Tuning a nanobody against RnpM

The target is the RNase P modulator RnpM from Ezakiella, possibly one domain of it: MTKTKKEVLRTCIVCRKQFLKEDLIRVVRTADSLVVVDNTGKINGRGAYISKNEDVINDKNLRFRIQNALKVKFSDEEFEKLLSDIKEGAMLE

The starting binder is a nanobody: QVQLQESGGGLVQPGGSLRLSCAASGSTIKDYQTGWYRQPPGKQREWVATITRRGYTAYADSVKGRFAISRDNAKNTVYLQMNDLKPEDTAVYYCNAYRGGNNSWGQGTQVTVSS

In silico complex, binder last:
């Protein structure tokens, strides 16, 4: 049975291709400027979407693209923690 | 397969406090990003607070400064301390745990803030 409701699409900030929202990892800058993985789609803040593809998640420019999209700057420690959470959400080993 | 059970809800006067507990079983909660969500009467479920696997916390604007999320790994439990409660905080509160792309939810606990 073909679904009658339109699926929601979002653009990956790395590869610039569109995916179903459920096939993406949303990262969000909260009001405290902490960036977290938004696992429910309900966390308030400016968001950016990242494909679960390993090549995208391991892209050397990922940090820069997230920083630009969310208008934040990470320390190395902050980004490493976020990247760990992104990989966990994408089920990468 | 973590199972979550919320408790601590109830009826409280405006300005009062409650502490919600989310007891986890079947897995170790420290390995999860966890959070609290709420569903006010007639509204969609909305985000309240998150604690990351590394212990960083974030809050919705409407609760910042009044609510505090915390995690006790020894008790395998996540808490939401709610202070200075307001009628608009009335909702069913749900605990969420996220790992490996999967969300687990508790059954919810009712918080009612009323005179």
């Amino acid at each position: 049975m073909t679904k009658t409701k339109k699926e929601v699409l979002r653009t990956c900030i790395v590869c610039r291709k569109q995916f179903l929202k459920e096939d993406l990892i949303r990262v969000v800058r909260t009001a405290d400027s902490l960036v977290v993985v938004d696992n429910t789609g309900k966390i308030n803040g400016r968001g950016a979407y990242i494909s679960k593809n390993e090549d995208v998640i391991n892209d050397k420019n990922l940090r820069f693209r997230i920083q630009n999209a969310l208008k934040v700057k990470f320390s190395d420690e902050e980004f490493e923690k976020l990247l760990s959470d992104i990989k966990e959400g994408a089920m990468l080993e | 397969q973590v199972q979550l059970q919320e408790s601590g809800g109830g009826l409280v006067q405006p300005g009062g406090s409650l502490r919600l507990s989310c007891a986890a079983s079947g897995s170790t909660i420290k390995d999860y990003q966890t959070g609290w969500y709420r569903q006010p009467p007639g509204k969609q479920r909305e985000w309240v607070a998150t604690i990351t696997r590394r212990g960083y916390t974030a809050y919705a604007d409407s609760v910042k400064g009044r609510f505090a999320i915390s995690r006790d790994n020894a008790k395998n439990t996540v808490y939401l301390q709610m202070n200075d409660l307001k009628p608009e905080d009335t909702a069913v509160y749900y605990c969420n745990a996220y790992r490996g792309g999967n969300n687990s939810w508790g059954q919810g606990t009712q918080v009612t803030v009323s005179s």

The target site combines a charged helical stretch (Lys81, Ser84, Asp85, Glu88), strand residues such as Thr30, Leu34 and Val37, and loop residues including Asp32, Asn39, Thr40 and Lys42 to Asn44. Numbering runs sequentially along each chain, without an antibody scheme, and every swap is in the binder. All structures and effects on binding here come from computation, not experiment.

1. What do the CDR2 swaps Arg53→Glu and Arg54→Ser do to the starting design? Prediction: the mutant binds far worse. Arg53 originally touches target Ser84 and Glu88 and salt-bridges Asp85, while Arg54 rests against target Lys81. The mutant has no reliable pose. An acid facing two acids is a plausible cause, but the swaps cannot be separated.

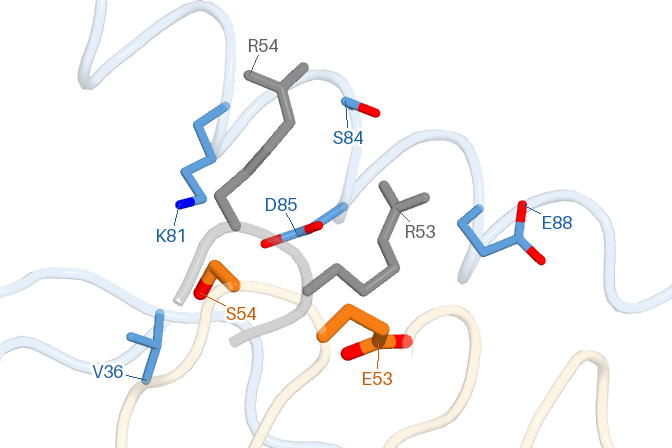
Arg53→Glu and Arg54→Ser near target Lys81, Asp85 and Glu88, with old side chains gray, new ones orange and target residues blue. The close-ups each come from a single predicted structure, whose polar contacts are dashed; the text follows the consensus of the predictions, so the two can differ.

2. What about Arg53→Lys alone? Prediction: it binds better and becomes the best design so far. Lysine gives up arginine's hydrogen bonds to target Ser84 but forms salt bridges with both Asp85 and Glu88. Reaching both acids probably outweighs the losses, which include binder Tyr56's contact with target Lys81.

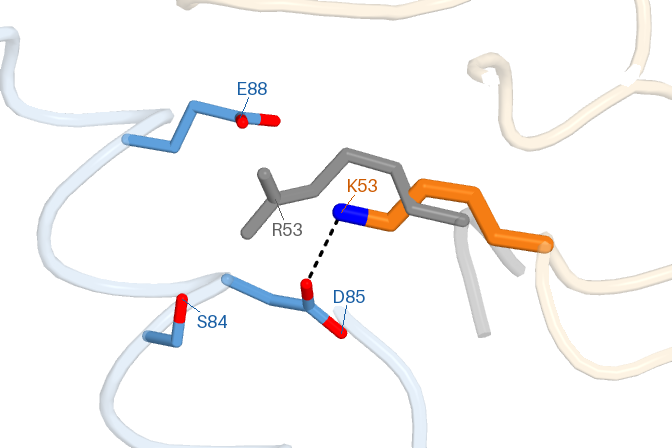
Arg53→Lys beside target Ser84, Asp85 and Glu88.

3. With Lys53 kept, how does Tyr98→Thr in CDR3 fare? Prediction: the swap is damaging. Tyrosine lies against target Val37 and Asn39, whereas threonine hydrogen-bonds to Asn39 but misses Val37. The pose shifts, and binder Tyr37 loses its hold on target Thr40. The large ring may help seat the nanobody.

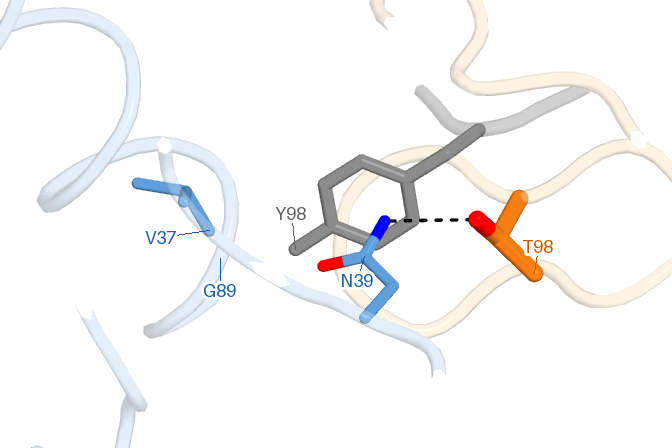
Tyr98→Thr with target Val37, Asn39 and Gly89.

4. What follows from Gly101→Ile, also in CDR3? Prediction: binding is much worse. Glycine only grazes target Glu88 and Gly89. Isoleucine reaches target Met91, but the binder moves and its Tyr37 parts from target Thr40 and Lys42. The loop may need glycine's small size or backbone freedom.

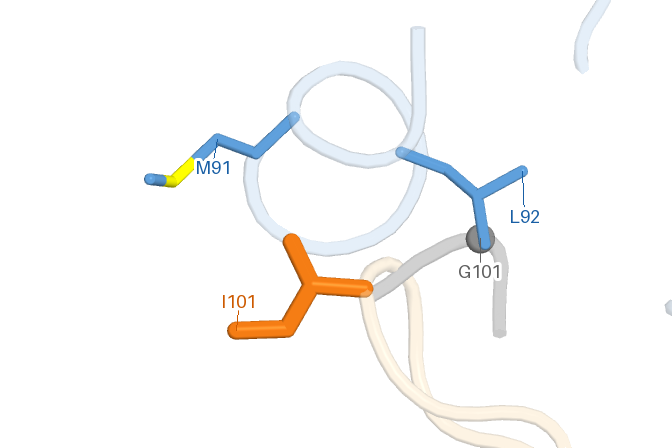
Gly101→Ile near target Met91 and Leu92, with the old binder laid onto the new pose.

5. How does Arg54→His in CDR2 compare with the best design so far? Prediction: it is advantageous and is carried forward. Arg54 salt-bridges target Asp85 but also puts positive charge near Lys81. Histidine, largely neutral, still lies against Lys81 and hydrogen-bonds to Asp85, and binder Tyr56 regains its contact with Lys81. Relief of charge repulsion is a likely contributor.

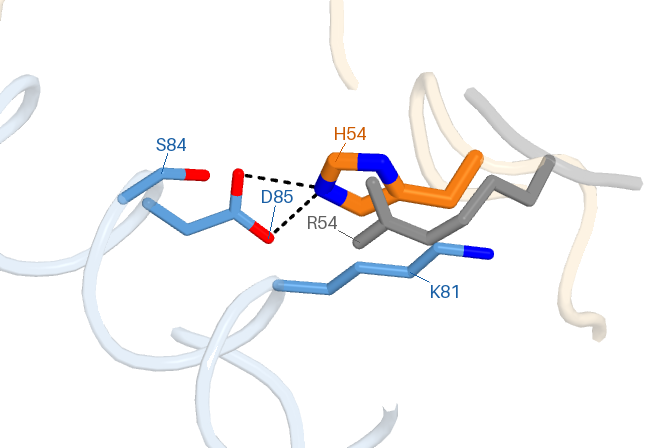
Arg54→His with target Lys81, Ser84 and Asp85.

6. With Lys53 and His54 in place, what does Asn103→Val in CDR3 do? Prediction: this mutant binds worse. Asparagine hydrogen-bonds to both the backbone and side chain of target Asn39; valine has no polar group and hardly meets it. Binder Gln33 and Asn96 also lose their bonds to Asn39, suggesting an interdependent network.

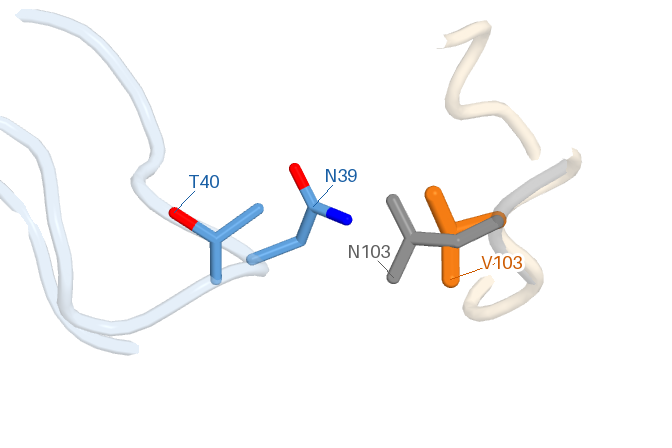
Asn103→Val beside target Asn39 and Thr40.

7. What is the effect of Thr57→Val in CDR2? Prediction: the swap is tolerated, with no clear gain, and is not kept. These similarly shaped side chains both just brush target Asp32 and Leu34, so the hydroxyl seems to contribute little.

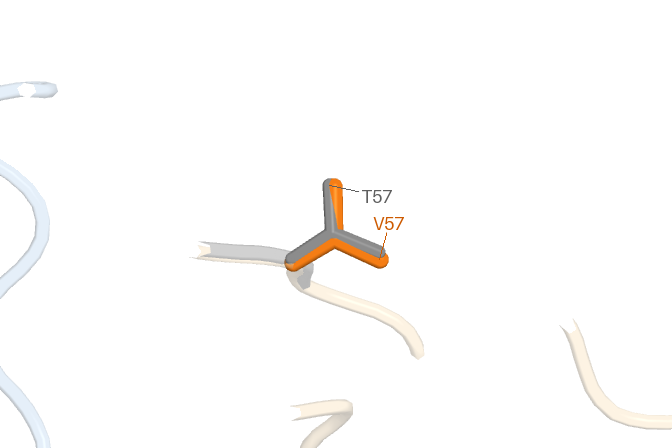
Thr57→Val, with no target residue close enough to be drawn.

8. How do Tyr56→Asp and Tyr59→Ile act together in CDR2? Prediction: the pair binds better, giving a new best design so far. Asp56 keeps tyrosine's contact with target Leu34 and replaces its hydrogen bond and packing against Lys81 with a salt bridge. Tyr59 only skims target Asp32, and Ile59 has no lasting contact. The charge pairing is an appealing explanation, but neither swap is tested alone.

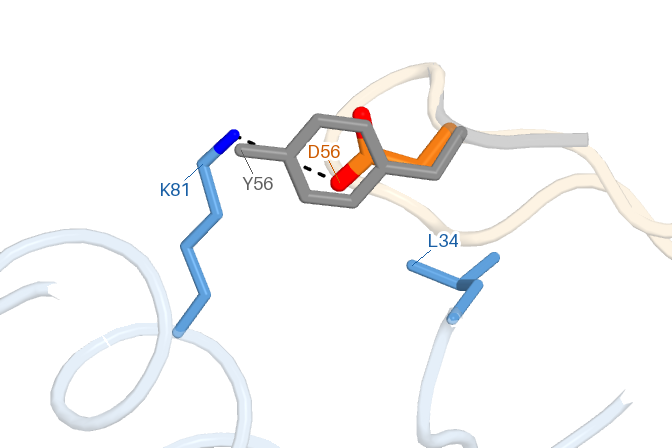
Tyr56→Asp with target Leu34 and Lys81.

9. Building on mutant 8, what comes of Ala58→Ser in CDR2? Prediction: the swap is severely damaging. Serine retains alanine's packing against target Thr30 and adds hydrogen bonds to Thr30 and Asp32. These contacts do not explain the drop, and they show that extra hydrogen bonds need not help.

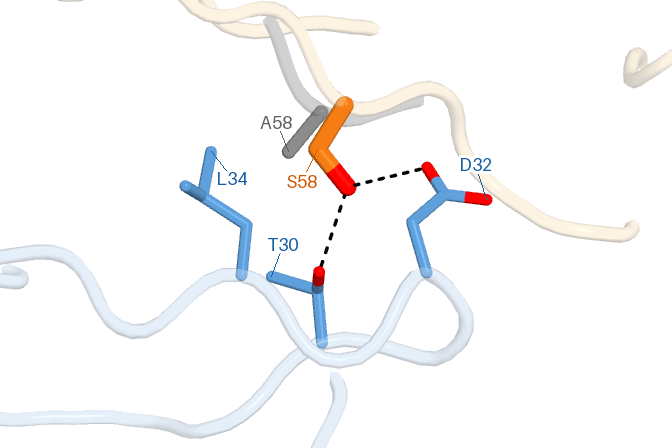
Ala58→Ser among target Thr30, Asp32 and Leu34.

10. And Ala58→Tyr at the same position? Prediction: it binds about equally well, so alanine stays. The ring extends beyond target Thr30 to Leu34, Val35 and Val36, hydrogen-bonding to the Val35 backbone. Meanwhile binder Asp56 leaves target Leu34 and binder Tyr98 leaves target Val37. There is room for bulk, but gains and losses may cancel.

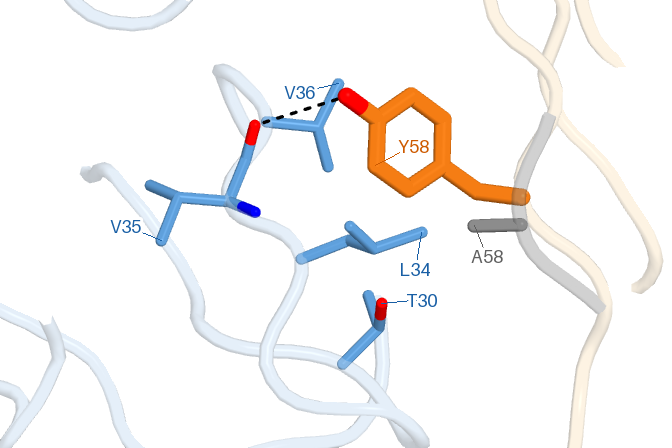
Ala58→Tyr with target Thr30, Leu34, Val35 and Val36.

11. What happens with His54→Tyr in CDR2? Prediction: binding is essentially unchanged, and histidine stays. Tyrosine still rests on target Lys81 but lacks histidine's hydrogen bonds to Asp85 and the Lys81 backbone. Binder Asp56 loses its salt bridge too, so none of these bonds appears indispensable.

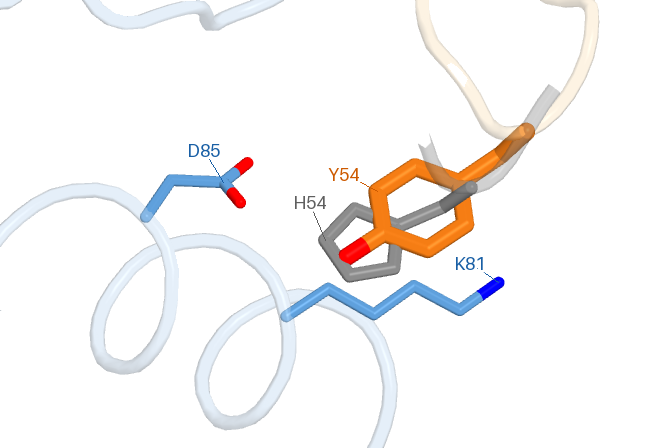
His54→Tyr beside target Lys81 and Asp85.

12. How does Thr50→Lys in CDR2 fare alongside Asn103→Ser in CDR3? Prediction: the mutant binds much worse. Thr50 lightly touches target Ile43, and Asn103 bonds to target Asn39. Neither replacement keeps a stable contact, and the nanobody adopts a different pose. Losing Asn103 fits mutant 6, though the long, charged lysine could also be responsible.

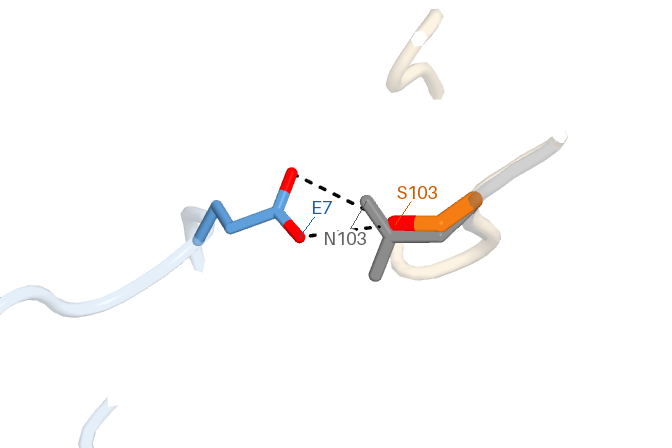
Asn103→Ser with target Glu7, the old binder laid onto the new pose.

13. What does Tyr98→Glu do in CDR3? Prediction: binding is worse. Glutamate hydrogen-bonds to target Asn39, but gives up the ring's contact with Val37 and brings negative charge near Asp38. Binder Gln33, Asn96 and Asn103 each lose a hydrogen bond to Asn39. As with threonine, a new polar contact seems a poor trade for the ring.

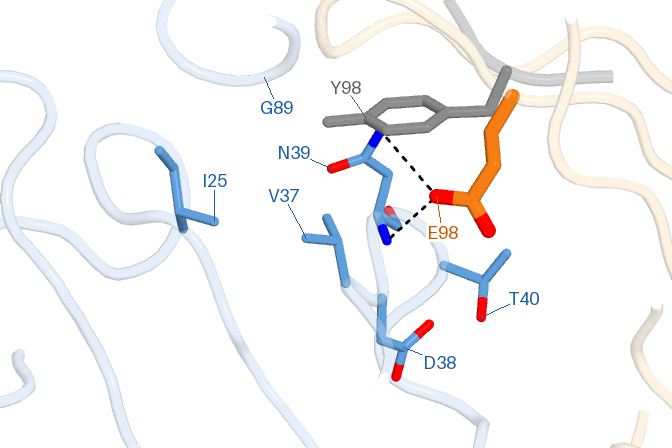
Tyr98→Glu near target Val37, Asp38 and Asn39.

14. What results from pairing Tyr98→Ile with Asn103→Tyr in CDR3? Prediction: the combination is heavily damaging. Ile98 touches target Asn39 but no longer Val37, and Tyr103 makes no persistent contact in place of asparagine's bonds. Binder Gln33 and Asn96 lose their bonds to Asn39, and binder Trp105 leaves target Thr40. Either swap could contribute.

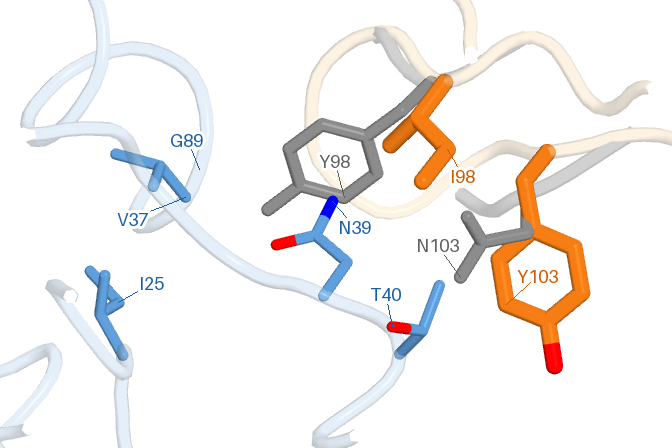
Tyr98→Ile and Asn103→Tyr around target Val37, Asn39 and Thr40.

15. How does His54→Phe in CDR2 behave? Prediction: it binds far worse. Phenylalanine lies on target Lys81 without histidine's hydrogen bonds, and binder Gln33 loses a bond to target Asn39. Tyrosine lacks the same histidine bonds yet is tolerated, so their loss cannot explain the drop. A wholly nonpolar ring may suit these charged surroundings poorly.

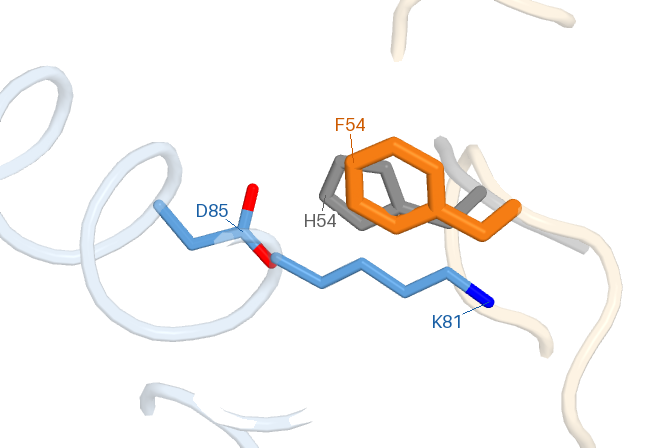
His54→Phe beside target Lys81 and Asp85.

16. What if Ile59→Tyr in CDR2 accompanies Tyr98→Glu in CDR3? Prediction: the pair is damaging. Unlike isoleucine, the restored Tyr59 makes a backbone hydrogen bond to target Asp32. Glu98 again leaves target Val37, sits near Asp38 and disrupts the bonds around Asn39. Mutant 13 suggests that glutamate is enough to account for the decline.

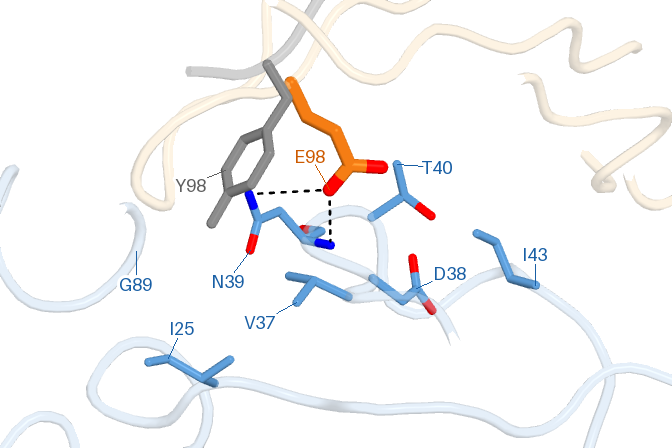
Tyr98→Glu with target Val37, Asp38, Asn39 and Ile43.

17. What does Gly100→Leu bring to CDR3? Prediction: it is tolerated without improvement and is not kept. Glycine scarcely touches target Glu88 and Met91. Leucine settles against Glu88, while binder Lys53 loses its salt bridge to target Asp85, possibly offsetting the added contact.

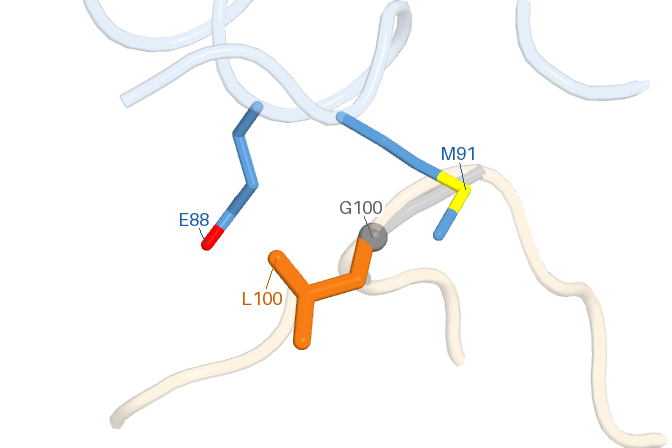
Gly100→Leu near target Glu88 and Met91.

The best design overall is mutant 8, carrying Arg53→Lys, Arg54→His, Tyr56→Asp and Tyr59→Ile. It is predicted to bind far better than the start, with a confidently modelled interface: QVQLQESGGGLVQPGGSLRLSCAASGSTIKDYQTGWYRQPPGKQREWVATITKHGDTAIADSVKGRFAISRDNAKNTVYLQMNDLKPEDTAVYYCNAYRGGNNSWGQGTQVTVSS

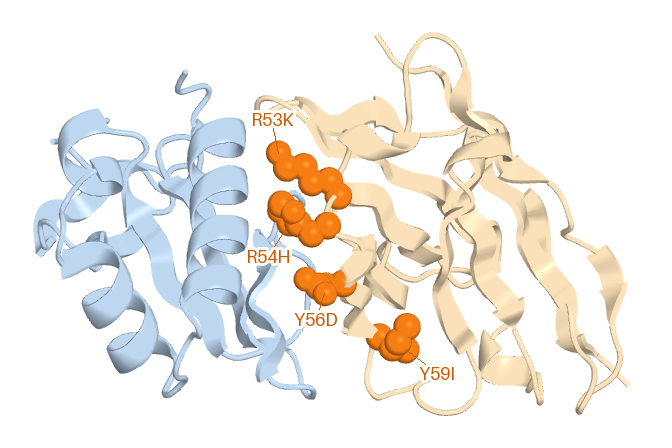
The final complex, with the target pale blue, the binder pale orange and side chains that differ from the start as orange spheres.

What does this target want from a binder? Along its helix, the predictions favor matched charges: binder Lys53 facing Asp85 and Glu88, and binder Arg99 pairing with Glu88. Beside target Lys81 they favor a largely neutral ring with a polar group at position 54, histidine or tyrosine. Asp56 complements that lysine, although its predicted benefit is seen only together with Ile59.

Around target Asn39, the predictions favor keeping the binder's amide side chains Gln33, Asn96 and Asn103, with the Tyr98 ring alongside. The framework completes the modelled interface, untested by any swap: binder Tyr37 and Trp105 meet target Thr40, Trp47 covers target Lys42 to Asn44, and Lys64 pairs with target Asp32.

Binder positions 57 and 100 accept the nonpolar swaps tried, and 58 accepts alanine or tyrosine. The predictions argue against serine at 58, phenylalanine at 54, isoleucine at 101 and replacing Tyr98 or Asn103, and, less directly, against an acid at 53 or lysine at 50.